# Designing an antibody Fv against a bacterial MazG protein

Target, NTP pyrophosphohydrolase MazG putative catalytic core domain-containing protein (residues unprefixed): MFRDFQNEVKEWTLEAFGEAITADKVERNYRFLEESLELVQALGCTKDEAHQLVEYVFGRDAGEPVQEVGGTMLTLAALCNANAIGMTPAAELELNRVWGKIEQIRARQAAKPKHSPLPQ

Starting Fv (H: heavy, L: light, each numbered sequentially): VH: EVQLVESGGGLVQPGGSLRLSCAASGFTFSRYVDHWVRQAPGKGLEWVASIYPEVGHTSYADSVKGRFTISADTSKNTAYLQMNSLRAEDTAVYYCARLEADPDSLSIYHGAMEYWGQGTLVTVSS VL: DIQMTQSPSSLSASVGDRVTITCRASQSIGRLLAWYQQKPGKAPKLLIYSATSLQSGVPSRFSGSRSGTDFTLTISSLQPEDFATYYCQQSLVDQGYTFGQGTKVEIK

Here is the predicted structure of the unmutated complex.
């Protein structure tokens, strides 16, 4: 399941944005962090709590990327369990849905400021 | 052997209501999407509504929004279509269809309608 | 909703012919397109999902292809049981699950 999902996401980003934006590591960081914050906000995390966690995490040394990916997957699953959210169905629905929004998403990408984490 | 059986069709006056049922049997996976698709006499296929019970997601064609409600009773492996404020243009054979997924696959992602029932006729006429 | 334009609306063919039916989406849908076969008085039957993937139990003479928003169903050698109406369908959630208007394949 995870290999197929990752491959389908790559196909989608390549079709939506092309190779350069798909491979932009900084852009990938910004979009992942933004979506992660939107998720916890929807589930009741406050702005002050998010800021406290920023200080905690960035006040420590960076971890190993492969290990942190594993931790992200484990904690996302735990969050979904606590909220009775089916993680696989949510992922499948969203991947299907975003195909219908490519032109809308391209317009947002073209309008955002250079060198900014914000989508504006 | 998997099977979908629709019931609840019949003759109803304009403005009336009907409830269609789709009883599923022989399916082994808990992940599935159920659809209602209708076909007016001599016409093509038209999607009506869908439900993904595991996540509670529903969607409707614009032509039926506010009038039709799709629901599911997963304990009975049955989907329902409550049709209110019926109009002559709702006259059709109503099919239920199912897409199910192995827990380890992306079968739900492709969205195609894998299994179909035989249909039930709804006639809206005075 | 995404519109699906299917052509031709009907065609006549002989057993053994190669048959090609096309479908165009009004916007990008990736590979999220299915093909169905329907015989008179029967429910539709899924032939192809994800534009090119053959459904289990469907004969290998059926194939699908994609070029951008243009999709093709091909029957390599038409058989007597293949005379039916064929529908394409875009399979995106929240985009109407829109069917093409159908292509009737008839005996010449």
């Amino acid at each position: 399941m995870f290999r197929d999902f990752q491959n389908e996401v790559k196909e989608w980003t390549l079709e939506a944005f092309g190779e350069a934006i798909t491979a932009d590591k900084v852009e990938r960081n910004y979009r992942f962090l933004e979506e992660s914050l939107e998720l916890v906000q929807a589930l009741g995390c406050t702005k002050d709590e998010a800021h406290q966690l920023v200080e905690y995490v960035f006040g420590r040394d960076a971890g190993e990327p492969v290990q942190e990916v594993g931790g992200t997957m484990l904690t996302l699953a735990a969050l979904c369990n606590a909220n009775a959210i089916g993680m696989t169905p949510a992922a499948e629905l969203e991947l299907n849905r975003v195909w219908g929004k490519i032109e809308q998403i391209r317009a947002r990408q073209a309008a955002k400021p250079k060198h900014s984490p914000l989508p504006q | 052997e998997v099977q979908l059986v629709e019931s609840g069709g019949g003759l109803v006056q304009p403005g009336g209501s009907l409830r269609l049922s789709c009883a599923a049997s022989g399916f082994t996976f808990s992940r599935y999407v159920d659809h209602w698709v209708r076909q007016a006499p001599g016409k093509g296929l038209e999607w009506v509504a869908s439900i993904y019970p595991e996540v509670g997601h529903t969607s409707y064609a614009d032509s039926v929004k506010g009038r039709f409600t799709i629901s599911a009773d997963t304990s009975k492996n049955t989907a329902y279509l409550q049709m209110n404020s019926l109009r002559a243009e709702d006259t059709a054979v109503y099919y239920c269809a199912r897409l199910e997924a192995d827990p380890d696959s992306l079968s739900i992602y492709h969205g195609a309608m894998e299994y179909w029932g035989q249909g039930t006729l709804v006639t809206v006429s005075s | 909703d995404i519109q699906m334009t299917q052509s031709p609306s009907s065609l006549s063919a002989s057993v053994g012919d190669r048959v090609t039916i096309t479908c165009r989406a009004s916007q990008s849908i990736g590979r999220l397109l299915a093909w169905y076969q329907q015989k008179p008085g029967k429910a539709p039957k899924l032939l192809i999902y994800s534009a090119t993937s053959l459904q289990s139990g469907v004969p290998s003479r059926f194939s699908g292809s994609r070029s951008g928003t243009d999709f093709t169903l091909t029957i390599s050698s038409l058989q007597p049981e293949d005379f039916a109406t064929y529908y394409c369908q875009q399979s995106l959630v929240d985009q109407g699950y829109t069917f093409g208007q159908g292509t009737k394949v008839e005996i010449k």

All structures and binding changes here come from computer predictions of each variant's interface, not from measurements.

## Mutant 1

What does H:Y109F + L:L92F do to the starting design?

Prediction: The modelled interface deteriorates sharply. In the start, H:Y109 of CDR-H3 lies against E8, E92, L95, N96 and W99, hydrogen bonding to the last two, while L:L92 of CDR-L3 also touches W99. Losing a hydroxyl and adding a ring may disturb this shared patch, but the mutant cannot be placed reliably.

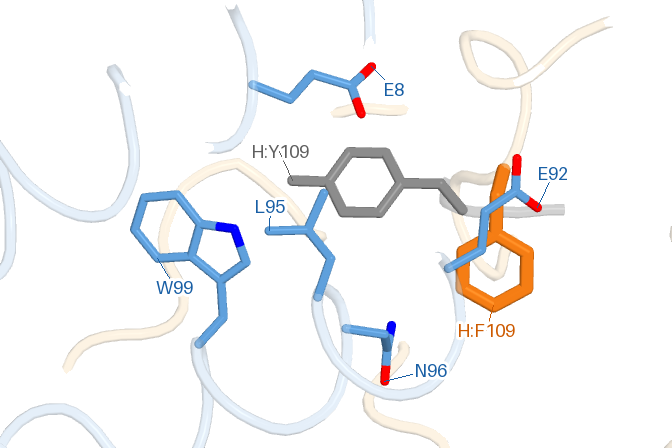
H:Y109F with target E8, E92, L95, N96 and W99; close-ups show old side chains gray, new ones orange and target residues blue. In every panel, a dashed line is a polar contact in that particular model; the text counts only contacts that most of the models share.

## Mutant 2

How does H:Y52L + H:D104Y + L:L92R compare with the start?

Prediction: It is far inferior by the score, with no dependable pose. H:Y52 of CDR-H2 rests on P89, and H:D104 only grazes M1. Arginine puts a charge where L:L92 meets W99, though any of the three substitutions could be responsible.

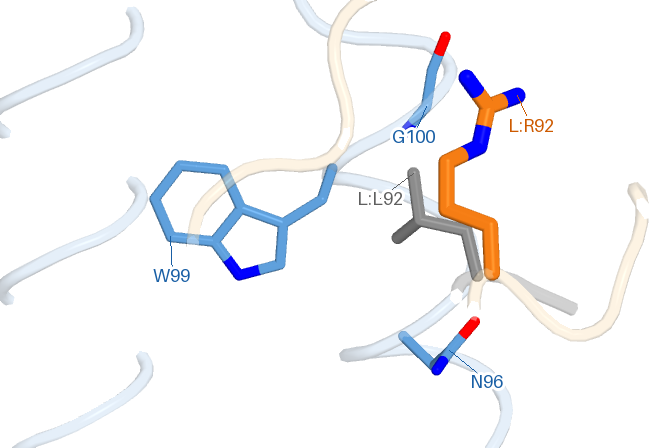
L:L92R with target N96, W99 and G100.

## Mutant 3

What follows from H:Y52W + L:G30L + L:R31K + L:D94Y?

Prediction: This set is predicted to diminish binding greatly, and its placement is uncertain. Lysine keeps the charge that L:R31 offers E8 and E11, but tyrosine cannot reproduce the salt bridge from L:D94 to R97. Added bulk at H:52, beside P89, and L:30, near E15 and W99, may also crowd the interface.

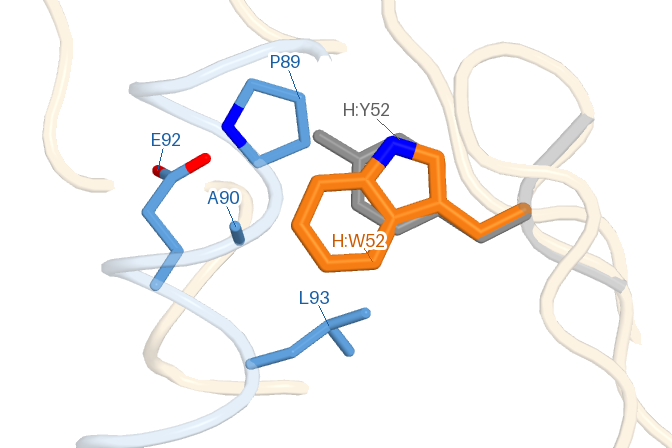
H:Y52W, overlaid on the earlier pose, with target P89, A90, E92 and L93.

## Mutant 4

How does H:Y109F + L:L32V fare?

Prediction: The modelled interface holds about level, so the start remains the current lead. H:F109 touches E92, L93 and N96 without tyrosine's hydrogen bonds, and the smaller L:V32 in CDR-L1 keeps W99 but loses N96. The hydroxyl appears dispensable here, which casts suspicion on L:L92F in mutant 1.

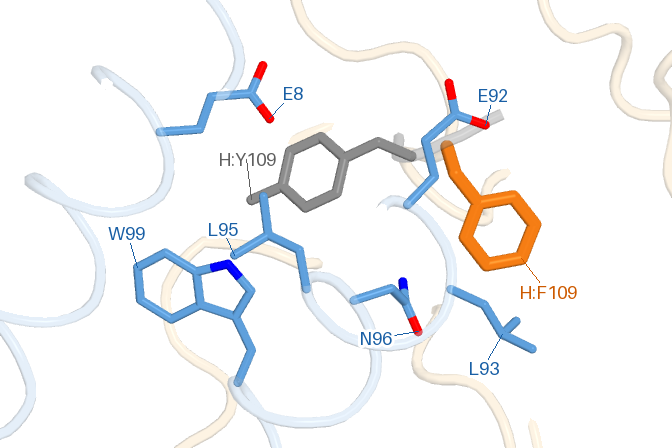
H:Y109F with target E8, E92, L93, L95, N96 and W99.

## Mutant 5

What is the effect of L:S28D + L:D94V?

Prediction: The pair is expected to hurt, and no trustworthy pose emerges. L:S28 hydrogen bonds to E15, which an aspartate could repel. Valine meanwhile removes the charge that pairs L:D94 with R97.

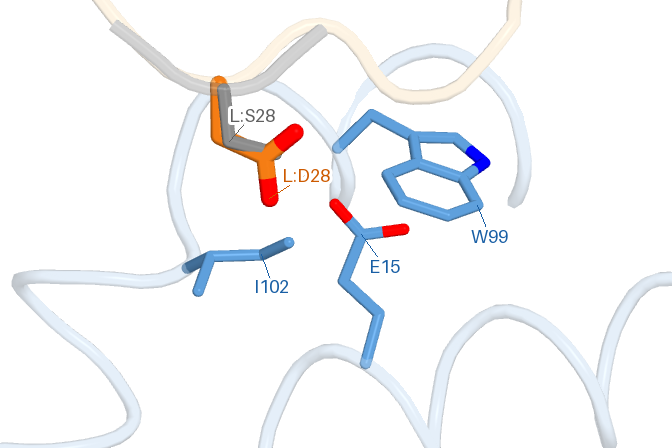
L:S28D, overlaid on the earlier pose, with target E15, W99 and I102.

## Mutant 6

Where does H:Y52S + H:Y109W + L:S28N + L:R31L rank?

Prediction: By the score it is much inferior, and its docking is unresolved. Leucine cannot form the salt bridges of L:R31 with E8 and E11, and serine removes the ring over P89. Tryptophan enlarges the already surrounded H:109, while asparagine lengthens the hydrogen-bond partner of E15. These effects cannot be separated.

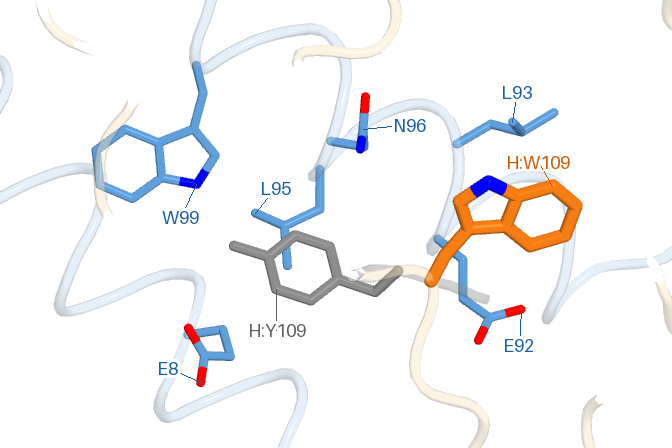
H:Y109W, overlaid on the earlier pose, with target E8, E92, L93, L95, N96 and W99.

## Mutant 7

What happens with H:V55I + L:S28T + L:L32S + L:L92N?

Prediction: The modelled interface deteriorates severely, leaving no credible pose. The substitutions beside P89 (H:V55I) and E15 (L:S28T) each add one carbon. The others turn both leucines against W99 polar, plausibly depriving its ring of hydrophobic cover.

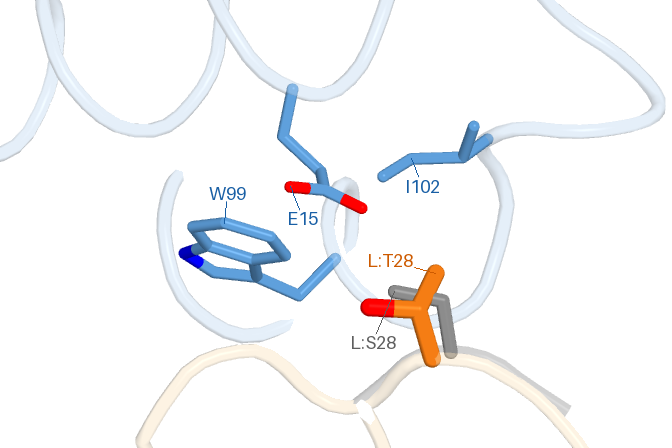
L:S28T with target E15, W99 and I102.

## Mutant 8

How does the interface respond to H:R31S + L:G30D + L:D94P?

Prediction: These substitutions are expected to hurt badly, and the binder's position is indeterminate. They remove the charges behind two salt bridges, H:R31 of CDR-H1 with E92 and L:D94 with R97. Aspartate near E15 may add repulsion, and proline may distort CDR-L3.

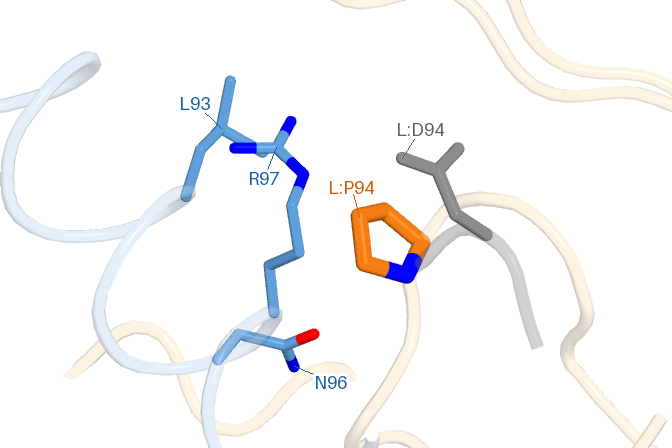
L:D94P, overlaid on the earlier pose, with target L93, N96 and R97.

## Mutant 9

What comes of H:I108R + L:R31Q?

Prediction: The combination is predicted to diminish binding. H:R108 reaches E8 and forms a salt bridge with E11, giving up isoleucine's packing and backbone hydrogen bond with E92. L:Q31 merely brushes E11, without arginine's bridges to E8 and E11.

L:L92 gains G100, but H:Y109 loses E8 and L95, and H:L106 loses D4. Supplying the positive charge from CDR-H3 apparently does not compensate.

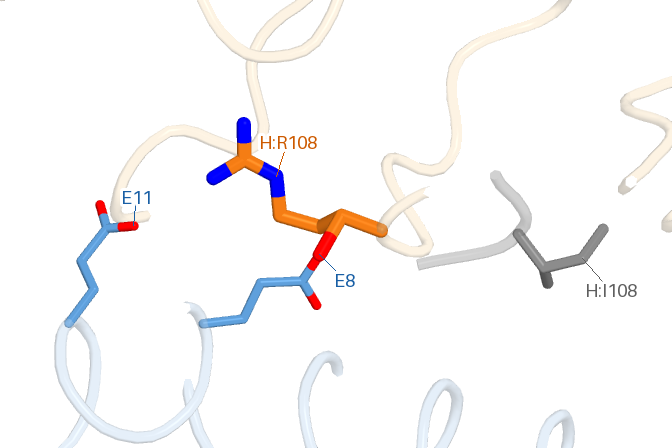
H:I108R, with the old binder overlaid on the new pose, beside target E8 and E11.

## Mutant 10

What does H:V55A + H:G111A do?

Prediction: The modelled interface improves, making this the current lead. H:A55 only skims P89 and L93, whereas valine sat against P89. H:A111 lightly meets N96, where glycine made no steady contact.

H:Y52 gains a hydrogen bond to E92, and L:L92 reaches G100. However, L:S28 loses its bond to E15, and L:V93 and L:D94 let go of R97. The binder may be settling into a better position, though neither alanine can be credited alone.

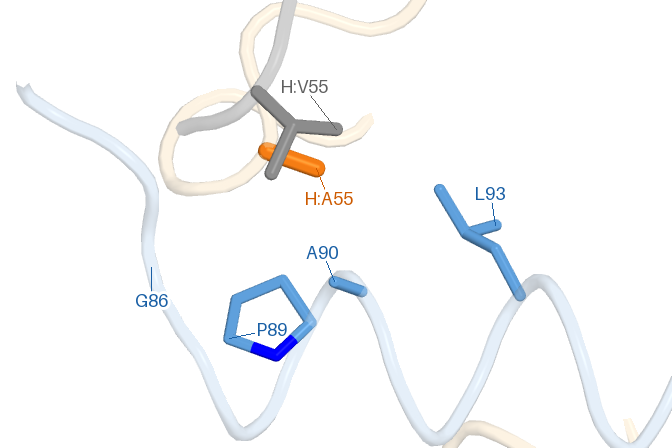
H:V55A with target G86, P89, A90 and L93.

## Mutant 11

How does H:D104N + H:L106F + L:R31K compare with the current lead?

Prediction: It is predicted to boost binding and becomes the current lead. H:L106 touches D4, F5 and E92, whereas phenylalanine spans M1, F5, T88, A91 and E92. This largely nonpolar patch plausibly suits a ring, although the substitution is not isolated.

H:N104 stays at the fringe near M1, and L:K31 preserves the salt bridges with E8 and E11. H:I108 loses its backbone bond to E92.

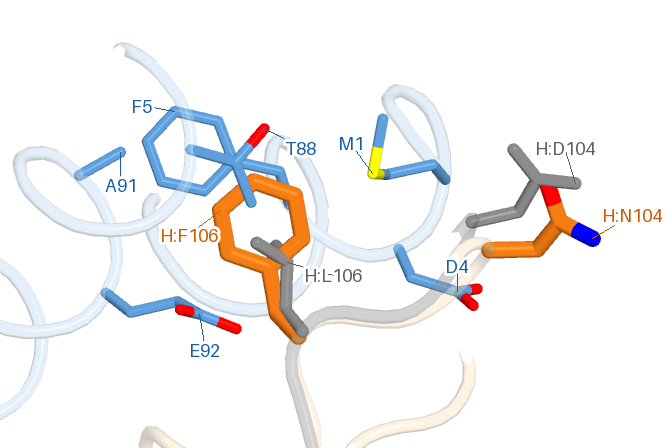
H:L106F and H:D104N with target M1, D4, F5, T88, A91 and E92.

## Mutant 12

What does H:Y109F + L:L92F do in this new background?

Prediction: The pair is inferior by the score. H:F109 keeps its backbone bond to N96 and lies against E8, E92 and L95, but lacks tyrosine's hydrogen bonds to E8 and W99. L:F92 touches G100 and K101, where leucine covers N96, W99 and G100. Both positions thus leave W99, a possible cause. Mutant 11 remains the current lead.

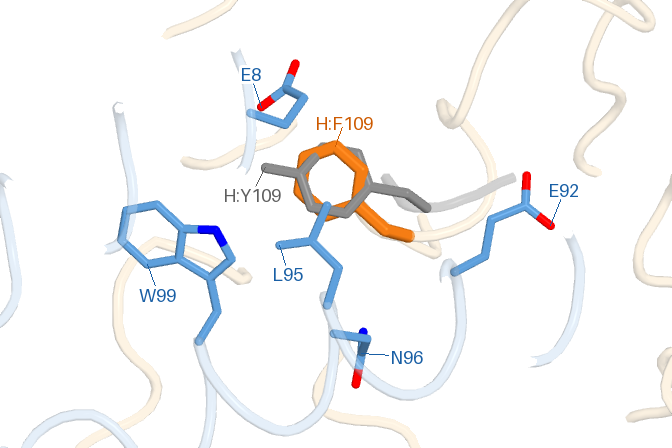
H:Y109F with target E8, E92, L95, N96 and W99.

## Mutant 13

How does H:Y52H + H:Y109A + L:S28R + L:S91W fare?

Prediction: The modelled interface deteriorates. H:H52 retains E92 and L93 but loses P89. H:A109 keeps the backbone bond to N96 but no longer reaches E8 or W99. L:R28 preserves the backbone bond that serine now makes to E103, yet approaches the target's like-charged R106.

L:W91, like serine, binds N96 through a backbone hydrogen bond. Elsewhere, H:A55 gains L93 and L:K31 loses its bridge to E8. Reduced packing and charge repulsion may both contribute.

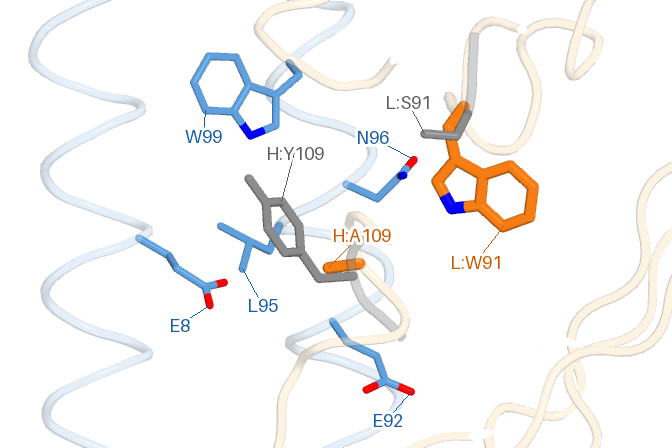
H:Y109A and L:S91W with target E8, E92, L95, N96 and W99.

## Mutant 14

What results from H:H57F + H:Y109F + L:S91T + L:V93M?

Prediction: The set is expected to help and becomes the current lead. H:F57 replaces histidine against L93, and L:M93 keeps valine's contacts with L93 and N96. H:F109 gives up the hydrogen bonds to E8 and W99, but it, L:T91 and L:M93 all retain backbone bonds to N96.

The contacts do not explain the gain, though larger nonpolar side chains may suit L93. H:F109 makes the same contacts as in mutant 12, again pointing to L:L92F as the likelier problem there.

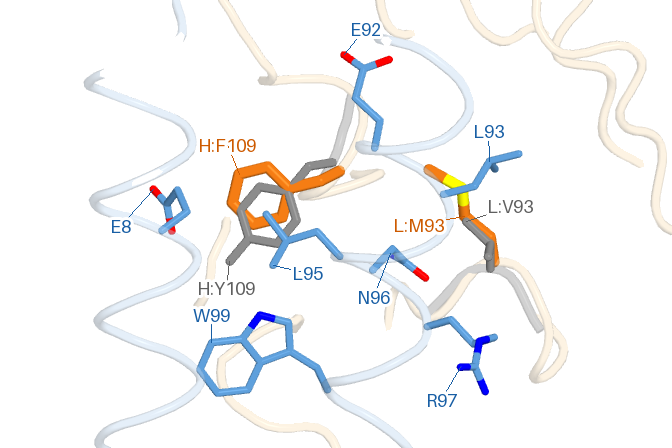
H:Y109F and L:V93M with target E8, E92, L93, L95, N96, R97 and W99.

## The final design

Mutant 14 is the best overall and also carries the substitutions of mutants 10 and 11. It is far superior to the start by the score, though its predicted interface is only moderately confident.

Final sequence: VH: EVQLVESGGGLVQPGGSLRLSCAASGFTFSRYVDHWVRQAPGKGLEWVASIYPEAGFTSYADSVKGRFTISADTSKNTAYLQMNSLRAEDTAVYYCARLEADPNSFSIFHAAMEYWGQGTLVTVSS VL: DIQMTQSPSSLSASVGDRVTITCRASQSIGKLLAWYQQKPGKAPKLLIYSATSLQSGVPSRFSGSRSGTDFTLTISSLQPEDFATYYCQQTLMDQGYTFGQGTKVEIK

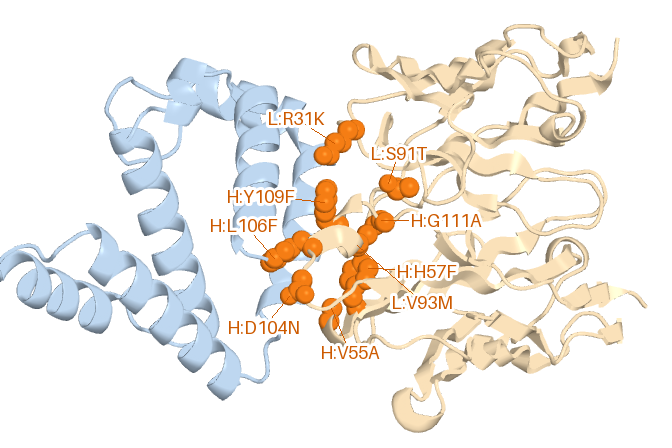
The final complex, with the target pale blue, the binder pale orange and side chains that differ from the start as orange spheres.

## What this target wants

The predictions favor nonpolar cover along the target helix running from T88 to G100. That means phenylalanine at H:106 over F5, T88 and A91, tyrosine or phenylalanine at H:109 by E92 and L95, and H:A55, H:F57 and L:M93 around L93. W99 is covered by leucine at L:92 and a hydrophobic residue at L:32. Backbone hydrogen bonds from H:109, L:91 and L:93 to N96 persist through several side-chain changes.

The acidic residues favor positive partners: H:R31 for E92, lysine or arginine at L:31 for E8 and E11, and framework L:R66 for E15. H:Y52 both covers P89 and hydrogen bonds to E92, while the salt bridge to R97 appears dispensable.

The predictions disfavor replacing L:L92 or H:Y52, neutralizing H:31 or L:31, and putting charge at L:28 or L:30. Because every mutant combines substitutions, each single-position preference remains an inference.